Q: What surface of the target does the binder cover?

A: It covers a long helical face of an OmpH family outer membrane protein from Pseudomonadota, where charged side chains surround hydrophobic patches. Every structure and outcome here is a computed prediction, with no measured affinity behind it.

Q: The target sequence is: MLNANQLKLGRLGRAALVLSVAVFAAQAASAEVKVGFVNVAKVLELAPQAEAARNRIEKEFAPKDRELLQQQKDVRSLEDRLVKNAAVLSESERQRNETEIRAAKRELRRAQDEFREDLNLRRSQELSKLQQKVTEVIQVLAKAEEYDLIISDGVIFAGKRVEITDKVLERLRADFKKSSQ

The starting minibinder, our first incumbent, is: MTFEEKRKELKAYAKKARQEGISQQDFKQFLKRFLEDVKDELDDIDFYALAMFAERLYAFAYAFAEEEQ

What does the binder edit F60L do?

A: Binder Phe60, in helix 3, rests against target Ile57, Glu58 and Leu119. The edit is predicted to weaken binding greatly. No reliable binding pose emerges, suggesting that the starting design depends on the ring to fill this patch.

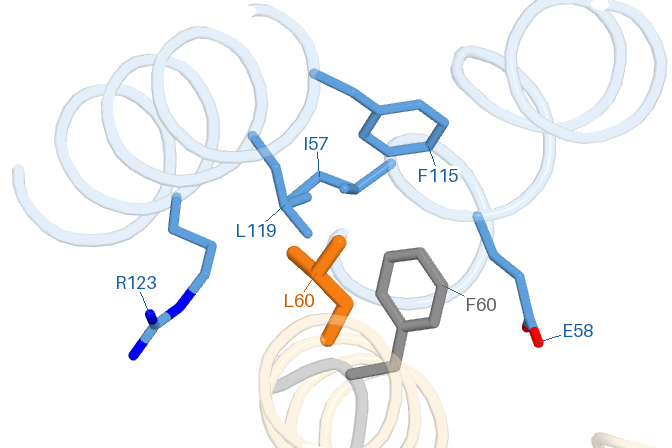
F60L is overlaid on the incumbent's pose, with the old side chain gray, the new one orange, and target residues including Ile57, Glu58 and Leu119 blue. The close-ups each come from a single predicted structure, whose polar contacts are dashed; the description keeps to bonds found in a majority of the models.

Q: What about E55A?

A: Binder Glu55, in helix 3, lies along target Arg116 and forms a salt bridge with it. The design ranks lower. Alanine makes no lasting contact, probably because it is too short.

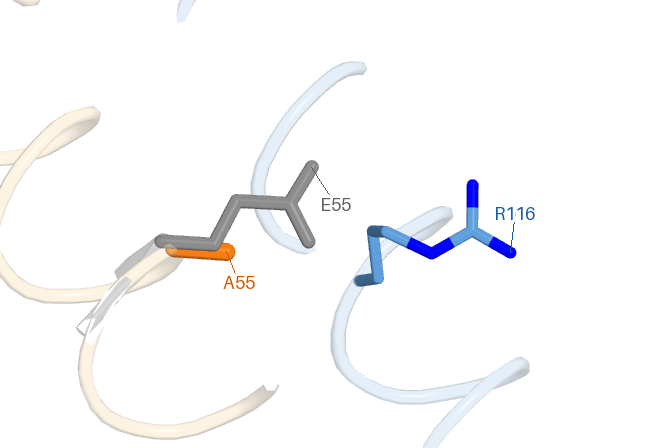
E55A is shown beside target Arg116.

Q: And F60M?

A: This again replaces the ring against target Ile57, Glu58 and Leu119, and it is computed to be very unfavorable. The binder cannot be placed with confidence, so a flexible hydrophobic chain seems an inadequate substitute in this background.

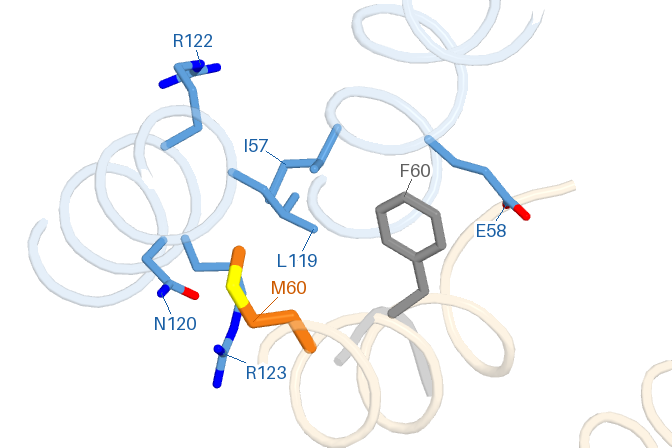
F60M is overlaid on the incumbent's pose near target Ile57, Glu58 and Leu119.

Q: How does E55R fare?

A: It reverses the charge that pairs with target Arg116, and is predicted to be harmless, leaving the incumbent in place. The new arginine sits near that like charge, so the contacts do not explain the result, but the salt bridge appears dispensable.

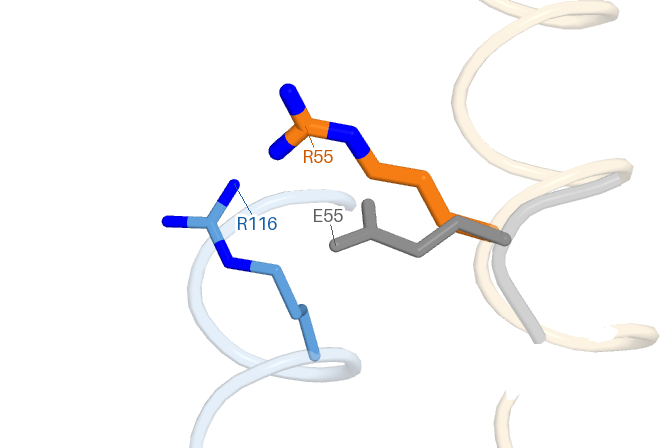
E55R is shown beside target Arg116.

Q: What happens with Y48K+F64A?

A: Binder Tyr48, in helix 3, touches target Arg109 and Gln112 and hydrogen-bonds to Asp113. Binder Phe64, in the following loop, nestles among target Ala50, Ala53, Arg54, Glu126, Leu127 and Leu130. The predicted effect is strongly negative. No dependable pose remains, plausibly through lost aromatic packing, though either edit could be responsible.

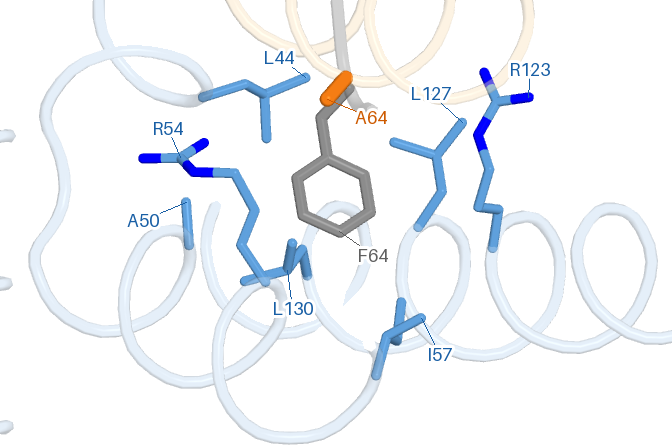
F64A is overlaid on the incumbent's pose near target Ala50, Arg54, Leu127 and Leu130.

Q: What about R18L?

A: Binder Arg18, in helix 1, forms salt bridges with target Glu51 and Glu58 and hydrogen-bonds to Asn55, close to the like charge of Arg54. The edit is predicted to be harmful. Leucine only grazes target Arg54, and losing the polar contacts is the likely cost.

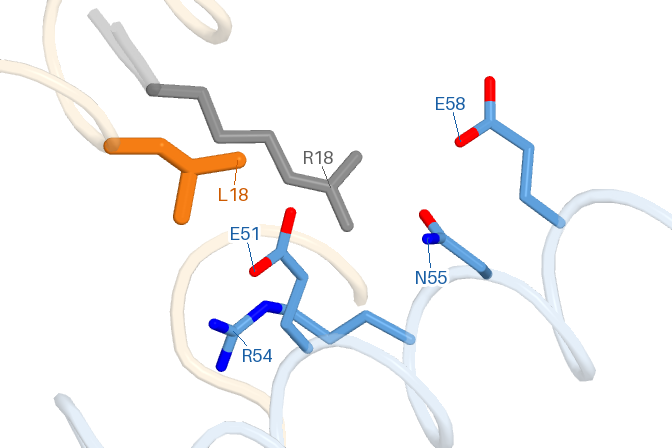
R18L is shown with target Glu51, Arg54, Asn55 and Glu58.

Q: And Y48W+M52Y?

A: Binder Tyr48 meets target Arg109, Gln112 and Asp113, while binder Met52, a turn along, touches target Gln112 and Arg116. The pair ranks lower. Tryptophan lies against target Leu108 and Arg109 without the Asp113 hydrogen bond, and tyrosine adds target Leu68, Phe115 and the Gln112 backbone. Binder Arg7 loses its salt bridge to target Asp65, so the bulkier pair may disturb neighboring contacts.

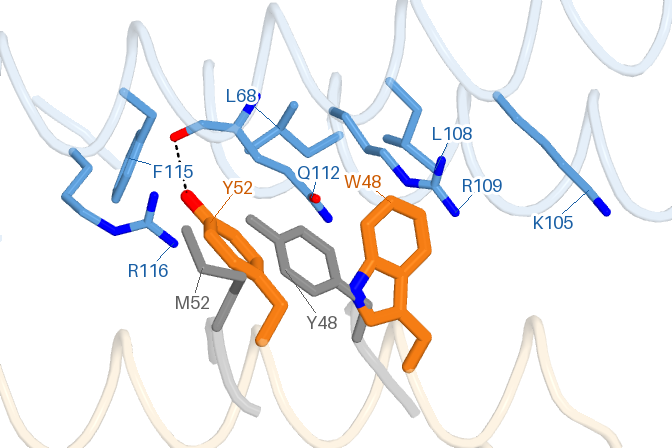
Y48W+M52Y is shown with target Leu68, Leu108, Arg109, Gln112 and Phe115.

Q: How does R18K+Y62I compare?

A: Binder Arg18 pairs with target Glu51 and Glu58, whereas binder Tyr62 only brushes target Arg123. The design is computed to be unfavorable. Lysine scarcely reaches target Glu51, isoleucine grazes Arg54, and a binder backbone hydrogen bond to target Arg123 disappears. Charge alone may not replace arginine's reach, although the edits are not separated.

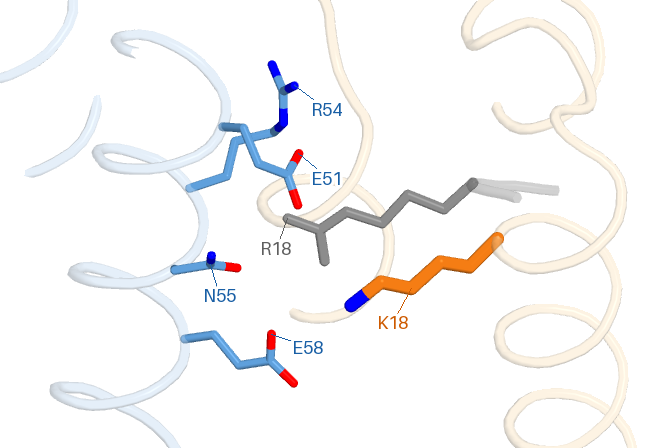
R18K is shown with target Glu51, Arg54, Asn55 and Glu58.

Q: What about F3Q+Y48S?

A: Binder Phe3, in helix 1, covers target Leu69 and Gln72, and binder Tyr48 covers target Arg109 and Gln112. The design ranks far lower. It has no convincing pose, perhaps because smaller polar side chains cannot replace that packing. Neither edit can be singled out.

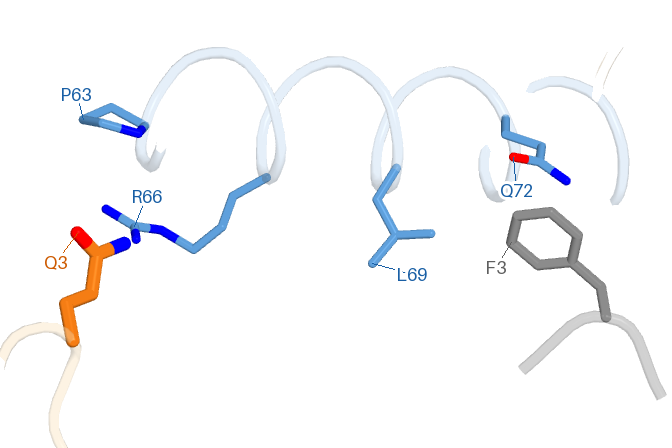
F3Q is overlaid on the incumbent's pose near target Leu69 and Gln72.

Q: And R7Q?

A: Binder Arg7, in helix 1, forms a salt bridge with target Asp65 and leans on Leu69. The edit is predicted to weaken binding sharply. The binder's placement becomes uncertain, suggesting that a long, positive side chain helps anchor the starting design.

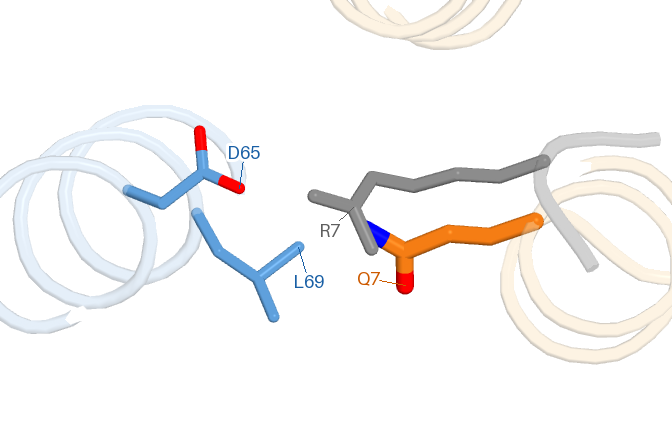
R7Q is shown with target Asp65 and Leu69.

Q: What does E55K+A63E do?

A: Binder Glu55 pairs with target Arg116, and the loop backbone at binder Ala63 hydrogen-bonds to target Arg123. The predicted effect is negative. The new glutamate forms a salt bridge with target Arg123, but lysine finds no stable partner. Lost contact with target Arg116 may matter, as with E55A, though A63E could also contribute.

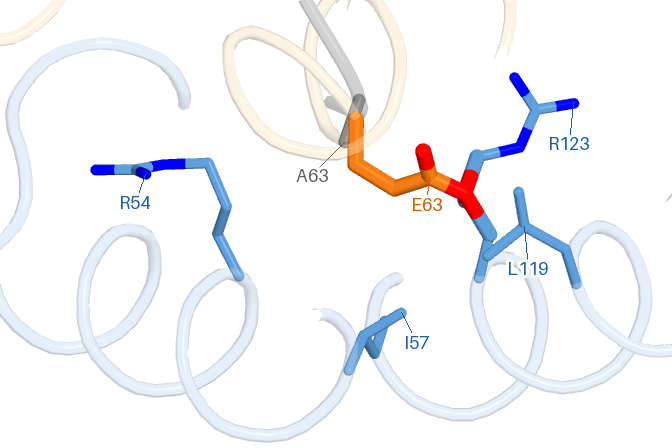
A63E is shown with target Arg54, Ile57, Leu119 and Arg123.

Q: What about A61V?

A: Binder Ala61, in helix 3, only grazes target Arg54. The design ranks higher and becomes the incumbent. Valine also makes little contact, but binder Ala63 now settles against target Arg54, so the benefit may be indirect.

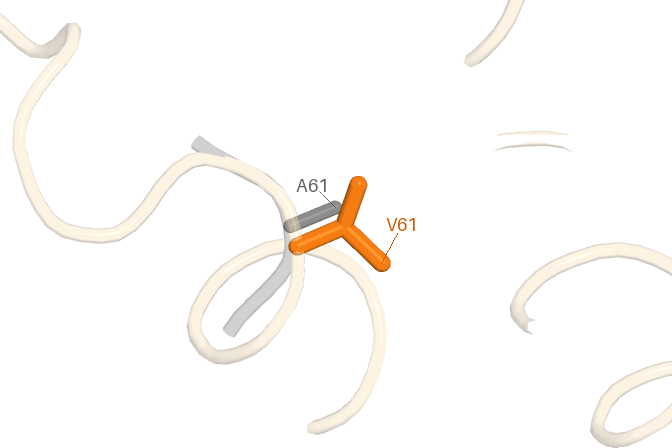
A61V is shown with no target residue near enough to draw.

Q: And A49H?

A: Binder Ala49, in helix 3, scarcely reaches target Gln72 and Gln112. The edit is predicted to strengthen binding and joins A61V in the incumbent. Histidine touches target Leu69 and hydrogen-bonds to both glutamines, while binder Ile45 gains contact with target Gln72 and Leu108. A polar ring probably suits this underfilled space between amides.

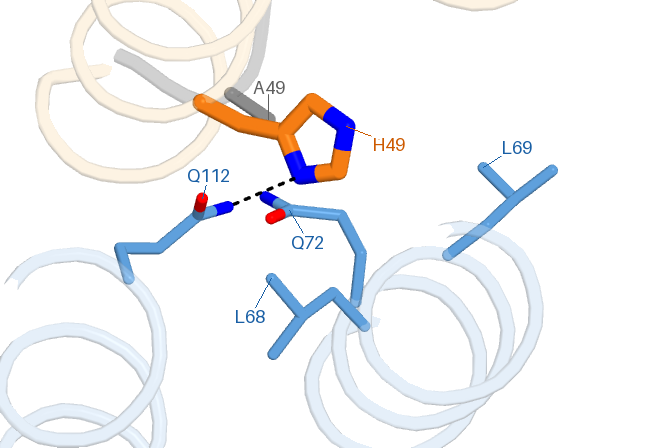
A49H is shown with target Leu68, Leu69, Gln72 and Gln112.

Q: How does R18Q+A63E fare?

A: Binder Arg18 engages target Glu51, Asn55 and Glu58, and binder Ala63 meets target Arg54 and Arg123. The pair is computed to be very unfavorable. Glutamine holds no steady contact, while glutamate again pairs with target Arg123. That salt bridge seemingly cannot make up for the lost arginine network, though neither edit is isolated.

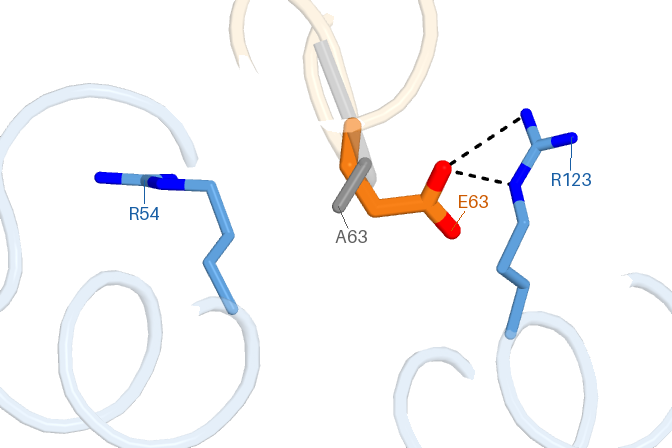
A63E is shown with target Arg54 and Arg123.

Q: What about M52W?

A: Binder Met52 rests on target Gln112 and Arg116. The predicted effect is neutral, so the incumbent stays. Tryptophan reaches target Leu68 and Phe115 and hydrogen-bonds to the Gln112 backbone. These gains may be offset as binder Arg7 loses its salt bridge and binder Tyr48 its hydrogen bond.

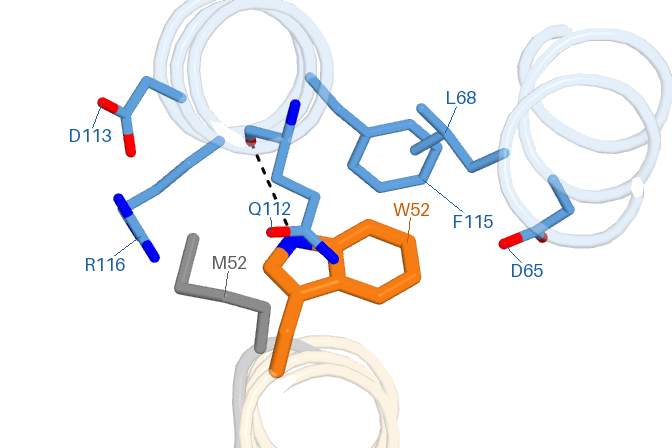
M52W is shown with target Leu68, Gln112, Phe115 and Arg116.

Q: And M52W+F60L?

A: Binder Met52 touches target Gln112 and Arg116, and binder Phe60 touches target Ile57, Glu58 and Leu119. The pair is predicted to be helpful, and both edits enter the incumbent. Tryptophan makes the same contacts as it does alone, and leucine lies against target Arg54, Ile57 and Glu58.

Since F60L ranks far lower in the starting design, context evidently matters. A smaller residue may let helix 3 accommodate the tryptophan, but A61V and A49H are also present and could contribute.

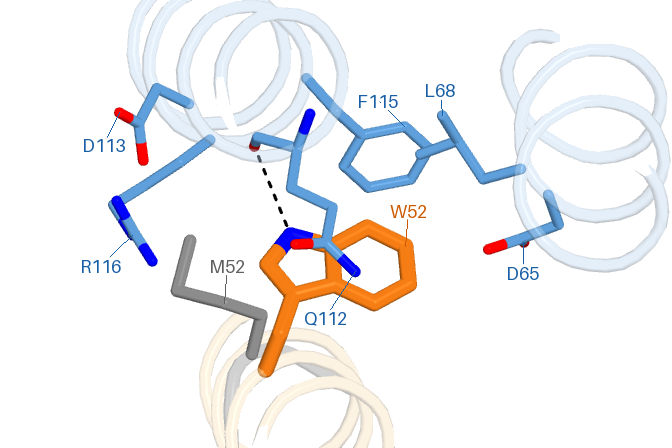
M52W is shown with target Asp65, Leu68, Gln112 and Phe115.

Q: What does D43W+V61Q do?

A: Binder Asp43, in a loop, pairs with target Arg76 near the like charge of Glu79, and binder Val61 brushes target Arg54. The design ranks about level and is not kept. Tryptophan lies across target Arg76 and Glu79, perhaps trading a salt bridge for comparable packing, while glutamine still only skims target Arg54.

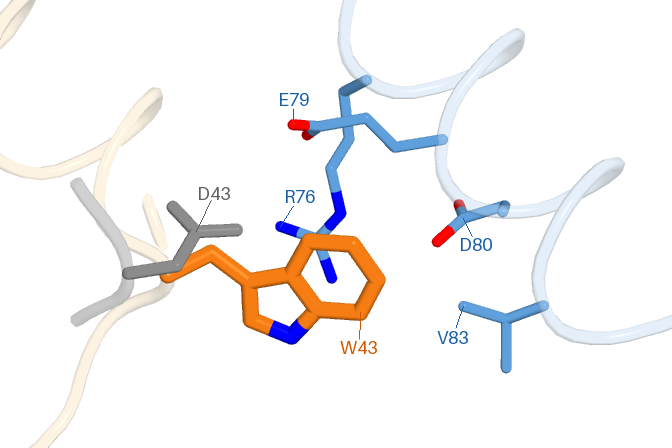
D43W is shown with target Arg76, Glu79, Asp80 and Val83.

Q: What about F53Y?

A: Binder Phe53, in helix 3, has only glancing contact with target Asp65. The edit is predicted to leave binding about unchanged, and the incumbent stays. Tyrosine's contact is just as marginal, so its hydroxyl apparently adds little.

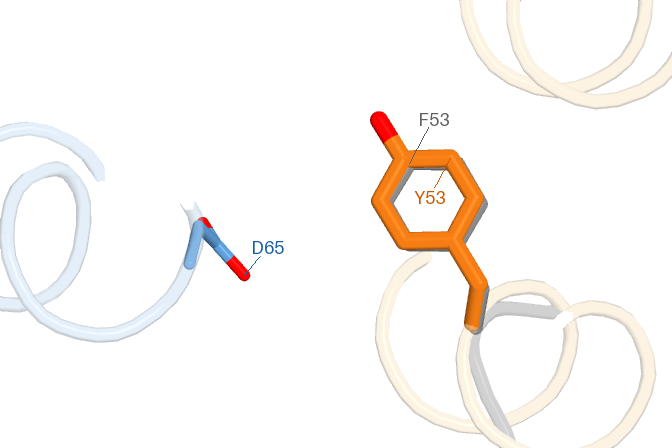
F53Y is shown beside target Asp65.

Q: Which design ranks highest overall?

A: The one carrying A49H+M52W+F60L+A61V, which ranks far above the start and has a confidently predicted interface. Its sequence is: MTFEEKRKELKAYAKKARQEGISQQDFKQFLKRFLEDVKDELDDIDFYHLAWFAERLYALVYAFAEEEQ

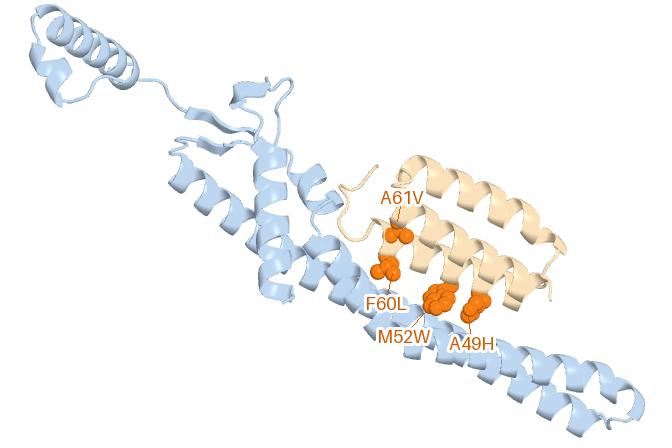
The whole complex is shown with the target pale blue, the binder pale orange, and the side chains from A49H+M52W+F60L+A61V as orange spheres.

Q: What does this target want from a binder?

A: The predictions favor packing along helix 3, supported by arginines in helix 1. Binder position 49 suits a hydrogen-bonding ring between target Gln72 and Gln112. Tryptophan at binder position 52, against target Leu68 and Phe115, is favored together with leucine at 60. Valine is favored over alanine at 61, probably indirectly.

They also favor keeping binder Arg18 opposite target Glu51 and Glu58, and binder Arg7 beside target Leu69, although the latter's salt bridge is absent from the best design. The binder's aromatic Phe3, Tyr48 and Phe64 look worth preserving, on evidence from paired edits only.

The predictions argue against replacing those arginines, trimming binder Glu55 to alanine, or removing the ring at binder position 60 without the accompanying edits.